# Fitting a nanobody to a greasy helix with charged edges

The target is an HAD domain-containing protein from Hydrogenophaga sp., and the site poses a mixed chemical problem. Its center is a helical face with oily side chains. Around that lie proline-rich loops, exposed backbone and charges of both signs. A binder has to bury grease against grease, satisfy the polar edge, and avoid setting like charges side by side.

The binder is a nanobody, whose three variable loops (CDR1, CDR2 and CDR3) do most of the touching. Every verdict here rests on a computed interface score, and the structures are modelled too; nothing was measured. Each mutant is compared with the working design, meaning the best one so far.

Target sequence: MSIDTTPAPELGPGQGLAPVVFLDFDGVTHPEVCTRDKLFTCLPLIEDVLRQHPRAEIVISSSWREHHPLSELRGFFAEDIAPRVVGCTPLAPEERARPGPAGVRHIECLTWLIVHRQDHPWIAIDDVPWLFNPGCPNLLLTHHRTGFTPANAAHLHSVLKRLSQ
Starting nanobody: QVQLVESGGGLVQAGGSLRLSCAASGYTDSILIMGWFRQAPGKEREGVAAMSILYGDTLYADSVKGRFTISRDKGKNTVYLQMDSLKPEDTATYYCAAVTWSSMNTLLLHWGQGTQVTVSS

Residues are numbered sequentially along each chain. At the outset, the binder's Ile33, Leu59 and Val99 lean on the target's central helix, around Leu110, Thr111 and Ile114.

1. Q: Tyr55, in CDR2, touches the target's Arg98, Gly103, Val104 and Ile107, and its side chain hydrogen-bonds to the backbone of Ala102. Val99, in CDR3, sits against Ile114. Does the Tyr55→Arg/Val99→Phe mutant represent an improvement in predicted binding?
A: No, a predicted regression, and the working design stays. The model can't place either new side chain reliably, so there are no new contacts to read. One likely factor is that Arg gives up Tyr's aromatic ring, though the Val99 swap may share the blame.

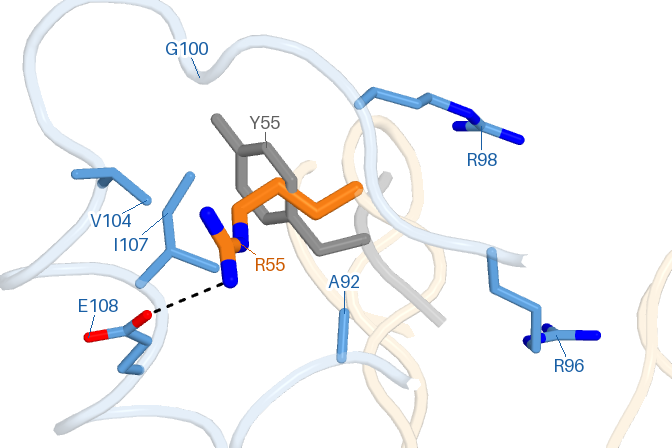
Tyr55→Arg, with the old side chain in gray, the new one in orange, and target residues including Arg98, Val104 and Ile107 in blue. Throughout, dashed lines are the polar contacts of just the one model drawn; the discussion ignores those that don't recur across predictions.

2. Q: Trp101, in CDR3, rests on the target's Asn133, while nearby Met104 has no steady contact. Following Trp101→Ser/Met104→Asp, how does the binder compare with the working design?
A: It is predicted to bind far worse, so the working design is kept. Again the new side chains have no dependable position. Ser is much smaller than Trp and can't cover the same surface, which probably hurts, but the new charge at 104 can't be ruled out as a cause.

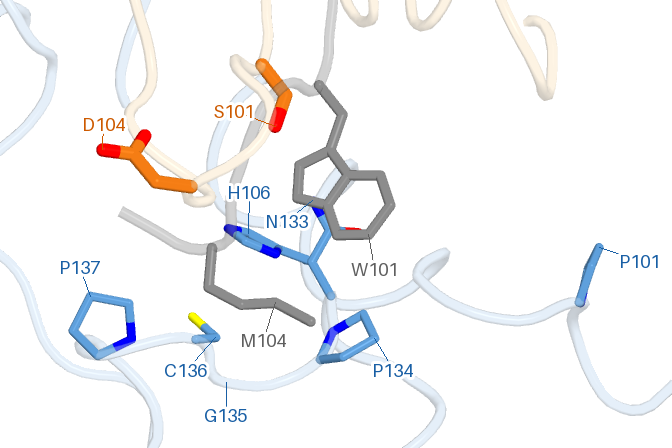
Trp101→Ser and Met104→Asp, near the target's His106, Asn133 and Pro137.

3. Q: Asp57, in CDR2, lies against the target's Pro90, Leu91 and Ala92, with its negative charge close to that of Glu108. Leu107, in CDR3, touches Leu110. Does Asp57→Ile/Leu107→Phe make this binder stickier to the target?
A: Yes, much stickier by prediction, and this mutant becomes the working design. Ile57 keeps all three loop contacts and now touches Glu108 as well. Phe107 reaches His106 and Leu110, and its backbone pairs with that of Leu11. Elsewhere, Asn105 gains a hydrogen bond to the backbone of Gly135. Removing a like-charge clash probably helps, though the two swaps aren't separated.

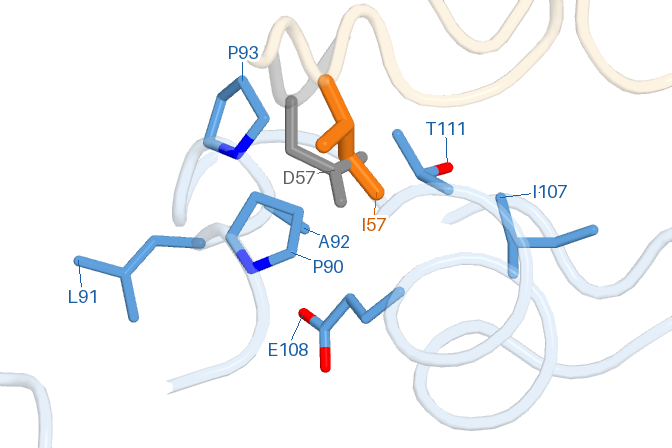
Asp57→Ile, beside the target's Pro90, Leu91, Ala92 and Glu108.

4. Q: Leu54, in CDR2, only grazes the target's Arg96. Leu108, in CDR3, lies against Thr5 and Glu10. What does Leu54→Gly/Leu108→Glu do to the binder's predicted affinity?
A: Nothing meaningful; it is expected to hold steady, and the working design stays. Gly54 still grazes Arg96, while the binder's Glu108 finds no steady partner. Asn105 loses its bond to Gly135, but Tyr55 gains one to the backbone of Val104 and Ile57 reaches Ile107. These gains and losses may roughly cancel.

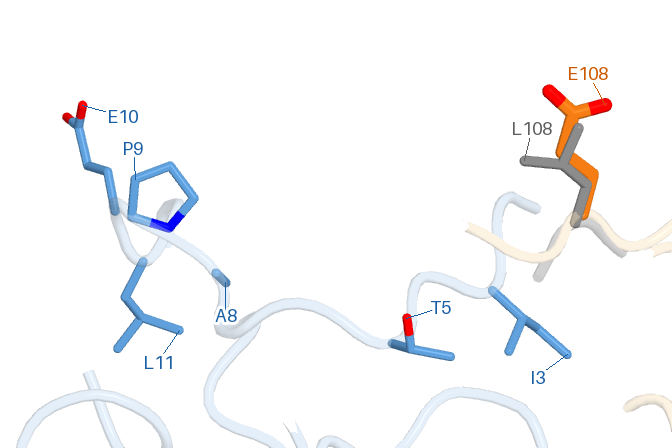
Leu108→Glu, near the target's Thr5, Pro9, Glu10 and Leu11.

5. Q: Ser52, in CDR2, lightly meets the target's Ile107 and Thr111, and Leu108 again starts against Thr5 and Glu10. Is the Ser52→Thr/Leu108→Gln mutant worse at binding than the working design?
A: Yes, worse by prediction, so the working design carries on. Thr52 sits more firmly on Ile107, but Gln108 has no steady contact and the whole pose shifts. Losing the Leu108 contact was tolerated in the previous mutant, so it is a weak explanation alone. Tyr55 also loses its hydrogen bond to Ala102 here, which may matter more.

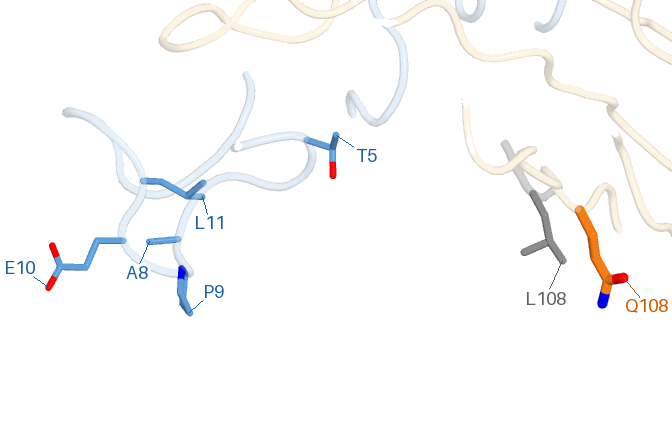
Leu108→Gln, near the target's Thr5, Pro9, Glu10 and Leu11.

6. Q: Gly26, in CDR1, has no steady contact with the target. Leu32, in the same loop, touches Ile107. Does the Gly26→Arg/Leu32→Tyr mutant represent an improvement in predicted binding?
A: No; predicted binding is neither better nor worse, and the working design is unchanged. Tyr32 keeps Ile107 and adds Ala102, while Arg26 touches nothing steadily. The extra contact brings no visible benefit, and the model doesn't show why.

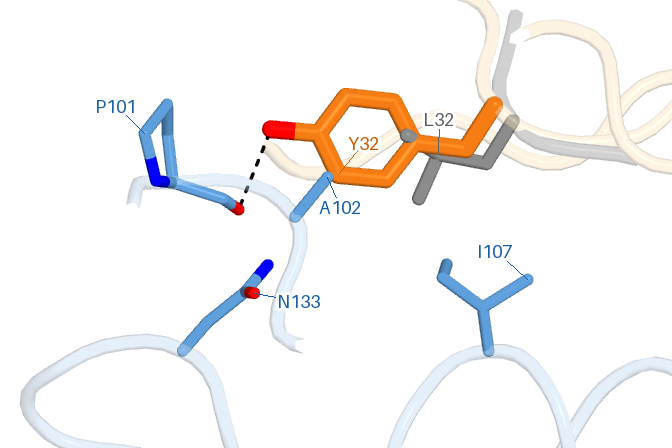
Leu32→Tyr, near the target's Pro101, Ala102, Ile107 and Asn133.

7. Q: Phe107 touches the target's His106 and Leu110, and its backbone pairs with that of Leu11. Leu109, also in CDR3, leans on Leu11 while its backbone pairs with that of Pro9. Following Phe107→His/Leu109→Met, how does the binder compare with the working design?
A: It is predicted to bind better, and it becomes the new working design. His107 keeps Leu110, and Met109 lightly meets Ile114 and Gln118. Both backbone pairings go, but Trp101 now reaches His106 and the framework's Trp111 reaches Gln118. Those new contacts may outweigh the lost ones, though neither swap can claim the gain alone.

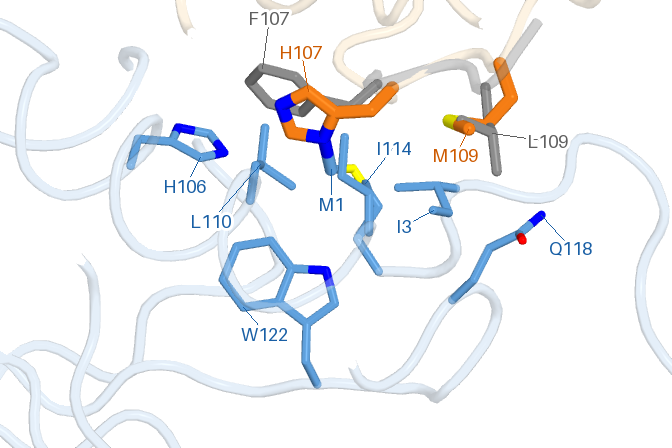
Phe107→His and Leu109→Met, near the target's His106, Leu110, Ile114 and Gln118.

8. Q: Thr106, in CDR3, has no steady contact with the target, and its neighbor His107 touches Leu110. Does Thr106→Asn/His107→Phe make this binder stickier to the target?
A: No, less sticky by prediction, and the working design holds. Phe107 touches both His106 and Leu110, yet Trp101 loses His106, Ile33 loses Thr111 and Tyr55 loses Pro101. Asn106 touches nothing steadily. The bulkier Phe may crowd Trp101 away from His106, but the paired swap leaves that uncertain.

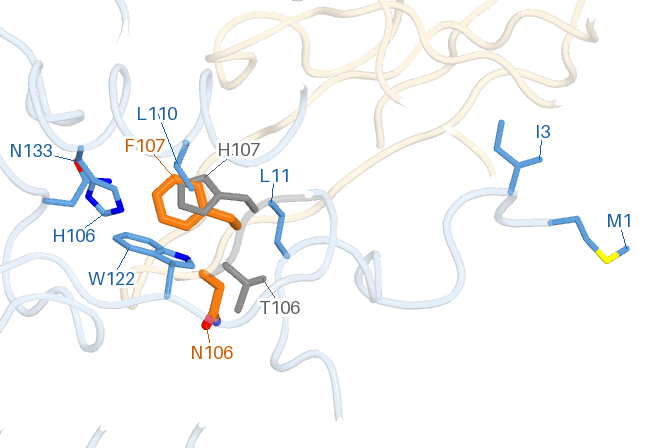
His107→Phe and Thr106→Asn, near the target's His106, Leu110 and Asn133.

9. Q: His107 starts against the target's Leu110 once more, and Leu108 no longer has a steady contact in this design. What does His107→Phe/Leu108→Lys do to the binder's predicted affinity?
A: It lowers it, so the working design stays. Phe107 again meets His106 and Leu110, and Lys108 finds no steady partner. Ile33 loses Thr111 and Tyr55 loses Pro101, as in the previous mutant. The contacts don't explain how a swap at 107 would cause those distant losses.

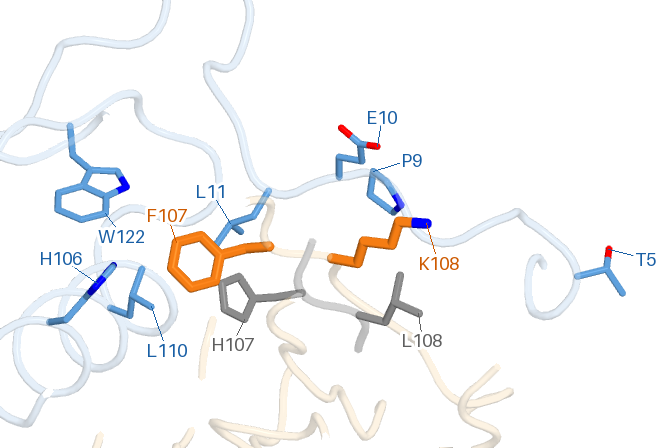
His107→Phe and Leu108→Lys, near the target's Glu10, His106 and Leu110.

10. Q: Gly56, in CDR2, brushes the target's Pro93. Asn105, in CDR3, makes light contact with a loop running from Asn133 to Pro137. Is the Gly56→Thr/Asn105→Phe mutant worse at binding than the working design?
A: Yes, it is predicted to be worse, and the working design is retained. Thr56 still only brushes Pro93, and Phe105 settles on Pro137 alone. Met104 gains His106, Leu110 and Asn133, while Trp101 loses His106 and His107 loses Leu110. A large, oily Phe probably suits this lightly touched loop less well than polar Asn.

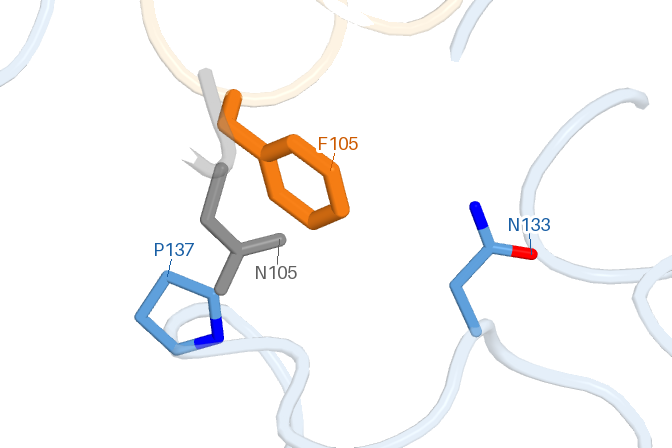
Asn105→Phe, with the old binder laid onto the new pose, near the target's Asn133 and Pro137.

11. Q: Tyr55 now touches the target's Pro101, Val104 and Ile107, still hydrogen-bonding to the backbone of Ala102, and Asn105 lightly meets the loop from Asn133 to Pro137. Does the Tyr55→Asp/Asn105→Ala mutant represent an improvement in predicted binding?
A: No, a large predicted regression, so the working design stands. Asp55 forms a salt bridge with Arg96, while Ala105 merely brushes Asn133. The pose shifts, and Ile33 loses Ile114. A salt bridge probably can't replace the broad contact of an aromatic ring, though the loss of Asn105 may add to the damage.

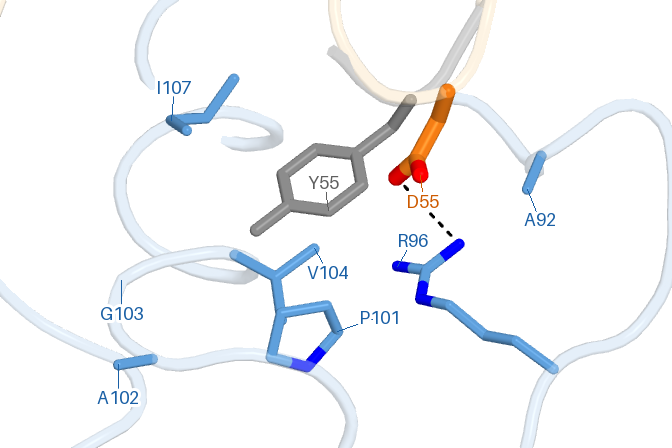
Tyr55→Asp, near the target's Arg96, Ala102, Val104 and Ile107.

12. Q: Trp101 touches the target's His106, Ile107 and Asn133, and His107 touches Leu110. Following Trp101→Ala/His107→Leu, how does the binder compare with the working design?
A: It is predicted to bind worse, and the working design is kept. Ala101 has no steady contact, whereas Leu107 still meets Leu110. Ile33 also loses Ile107. The likeliest reason is size: Ala, like Ser before it, is too small to cover what Trp covers.

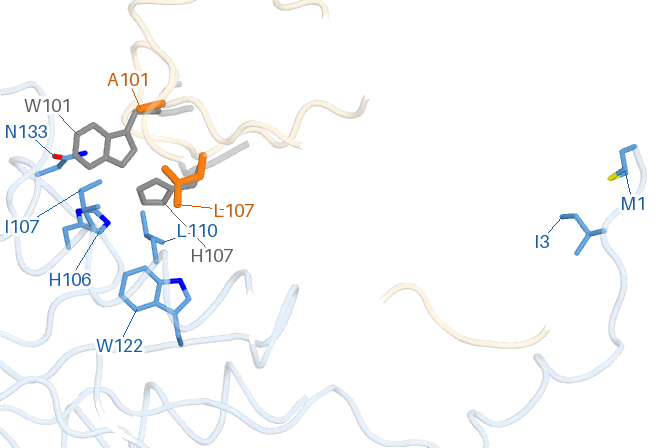
His107→Leu and Trp101→Ala, near the target's His106, Ile107, Leu110 and Asn133.

13. Q: Ile33, in CDR1, is surrounded by the target's Ile107, Leu110, Thr111 and Ile114, and Gly56 brushes Pro93. Does Ile33→Leu/Gly56→Thr make this binder stickier to the target?
A: No, about equally sticky by prediction, so the working design is unchanged. Leu33 keeps every neighbor but Ile114. Thr56 sits against Pro93 and hydrogen-bonds to Glu94 as the pose shifts. Leu is as oily as Ile, which may be why the swap is tolerated.

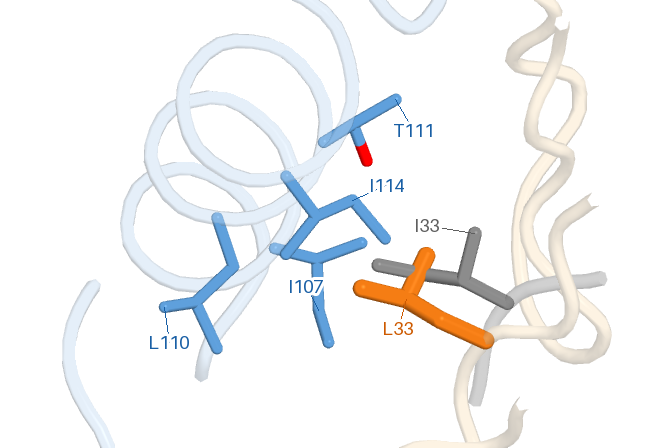
Ile33→Leu, near the target's Ile107, Leu110, Thr111 and Ile114.

14. Q: Tyr55 keeps its contacts with the target's Pro101, Val104 and Ile107 and its bond to Ala102's backbone. Ile57 touches Pro90, Ala92 and Glu108. What does Tyr55→Val/Ile57→Lys do to the binder's predicted affinity?
A: It lowers it by a lot, and the working design remains. Val55 keeps only Pro101. Lys57 forms a salt bridge with the target's Glu108 but brings its positive charge close to Arg65. Val is oily yet lacks Tyr's ring and hydroxyl, a probable part of the loss; the share due to Lys57 is unknown.

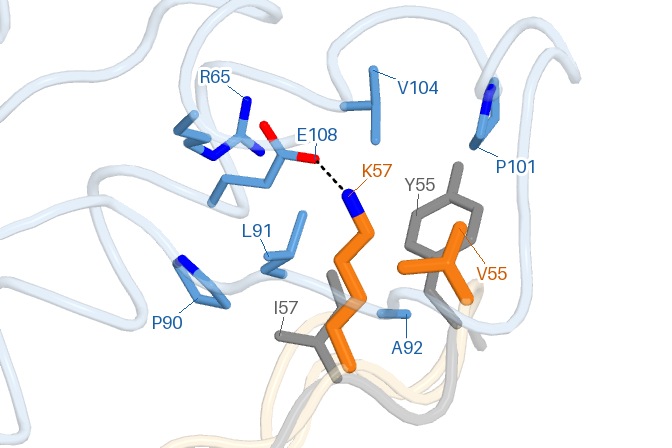
Ile57→Lys and Tyr55→Val, near the target's Arg65, Pro90, Pro101 and Glu108.

15. Q: Ala50, in CDR2, touches the target's Ile114, while Thr106 has no steady contact. Is the Ala50→Ile/Thr106→Val mutant worse at binding than the working design?
A: Yes, far worse by prediction, so the working design stays. Ile50 reaches Thr111, Ile114 and Val115, but the pose shifts and Ile33 loses both Ile107 and Thr111. The extra bulk at 50 probably pushes its neighbors out of place. Val106 still touches nothing steadily.

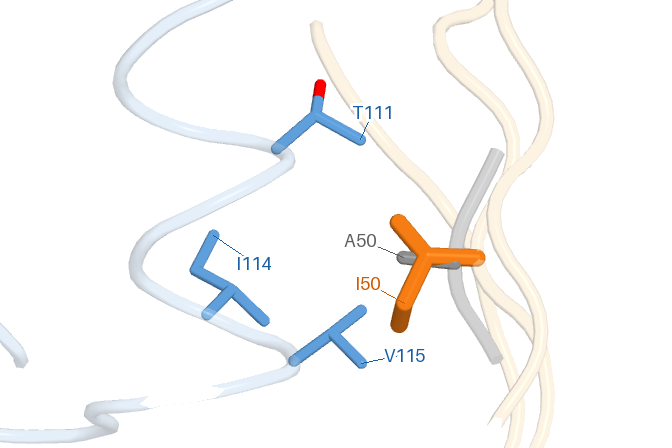
Ala50→Ile, near the target's Thr111, Ile114 and Val115.

16. Q: Ile33 sits among the target's Ile107, Leu110, Thr111 and Ile114, and Met109 lightly meets Ile114 and Gln118. Does the Ile33→Asn/Met109→Leu mutant represent an improvement in predicted binding?
A: No, a large predicted regression, and the working design is retained. Asn33 hydrogen-bonds to Thr111 and touches Ile114, but loses Ile107 and Leu110. Leu109 keeps Met's light contacts. The pose shifts, and Tyr55 loses its bond to Ala102. A polar side chain in an oily setting is the likely problem.

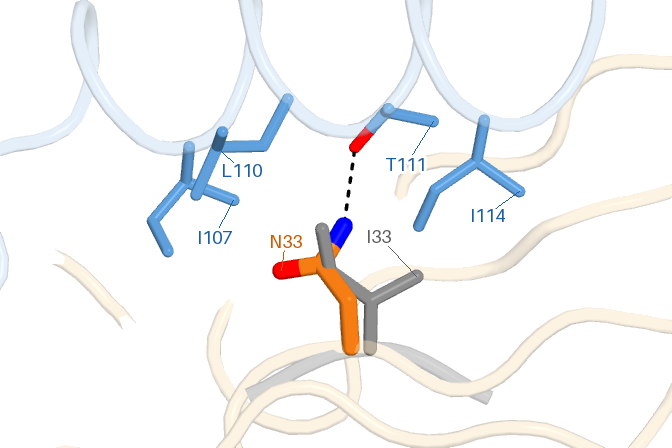
Ile33→Asn, near the target's Ile107, Leu110, Thr111 and Ile114.

17. Q: Tyr55 still has its three side-chain neighbors on the target and its bond to Ala102's backbone, and Thr106 still has no steady contact. Following Tyr55→Asp/Thr106→Lys, how does the binder compare with the working design?
A: It is predicted to bind worse, so the working design is unchanged. Asp55 lightly touches Ala92, Pro93, Arg96, Val104 and Ile107, this time without a salt bridge. Lys106 has no steady contact. Asp probably fails here for want of Tyr's aromatic surface.

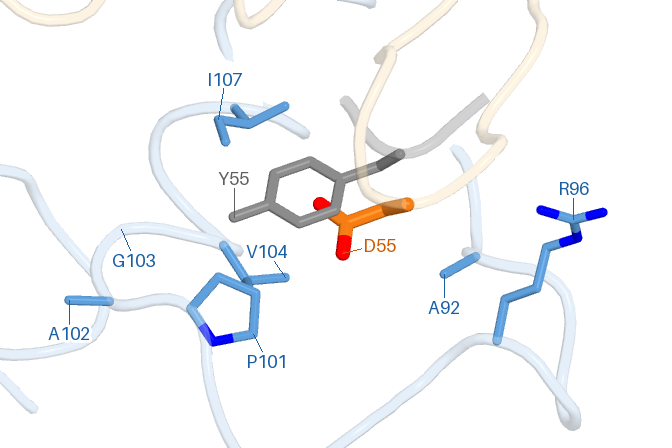
Tyr55→Asp, near the target's Arg96, Ala102, Val104 and Ile107.

The overall best is the mutant from the seventh comparison. It differs from the start by Asp57→Ile, Leu107→His and Leu109→Met, and is predicted to bind far better.

Best design: QVQLVESGGGLVQAGGSLRLSCAASGYTDSILIMGWFRQAPGKEREGVAAMSILYGITLYADSVKGRFTISRDKGKNTVYLQMDSLKPEDTATYYCAAVTWSSMNTHLMHWGQGTQVTVSS

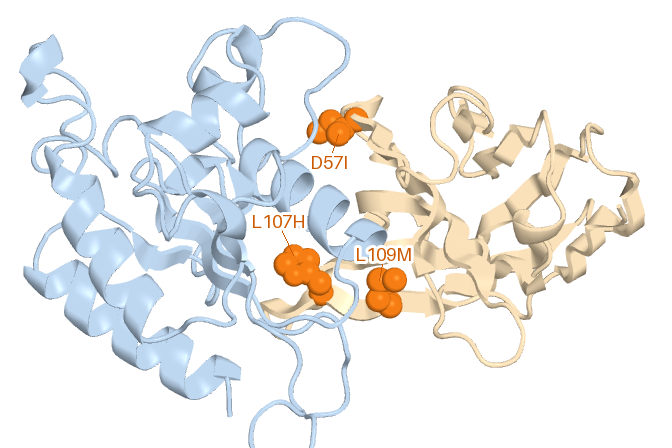
The whole complex, with the target in pale blue, the binder in pale orange, and the side chains that differ from the start as orange spheres.

What does this target want from a binder? The predictions favor an oily, branched side chain at 33, set among Ile107, Leu110, Thr111 and Ile114. Leu does about as well as Ile there, while the mutant carrying Asn falls far behind. Beside it, position 50 seems to call for something small like Ala.

Position 55 favors Tyr, which pairs an aromatic ring with a hydrogen bond to the backbone of Ala102. Arg, Asp and Val all appear in weaker mutants, even when Asp gains a salt bridge. Position 101 favors the broad surface of Trp, since both mutants with small replacements lose ground.

At 57, an oily Ile suits the proline-rich loop beside the target's Glu108. Asp puts like charges together, and Lys, though it pairs with Glu108, comes in a much weaker mutant. Position 107 favors His in the current setting, with Phe and Leu both in weaker mutants, but the contacts don't settle why. Asn looks best kept at 105.

Nearly all these lessons come from paired swaps, so each is a lean rather than a proof. The things to avoid are polar groups in the oily center, extra bulk where the fit is already close, and trading a broad aromatic contact for a single charge pair.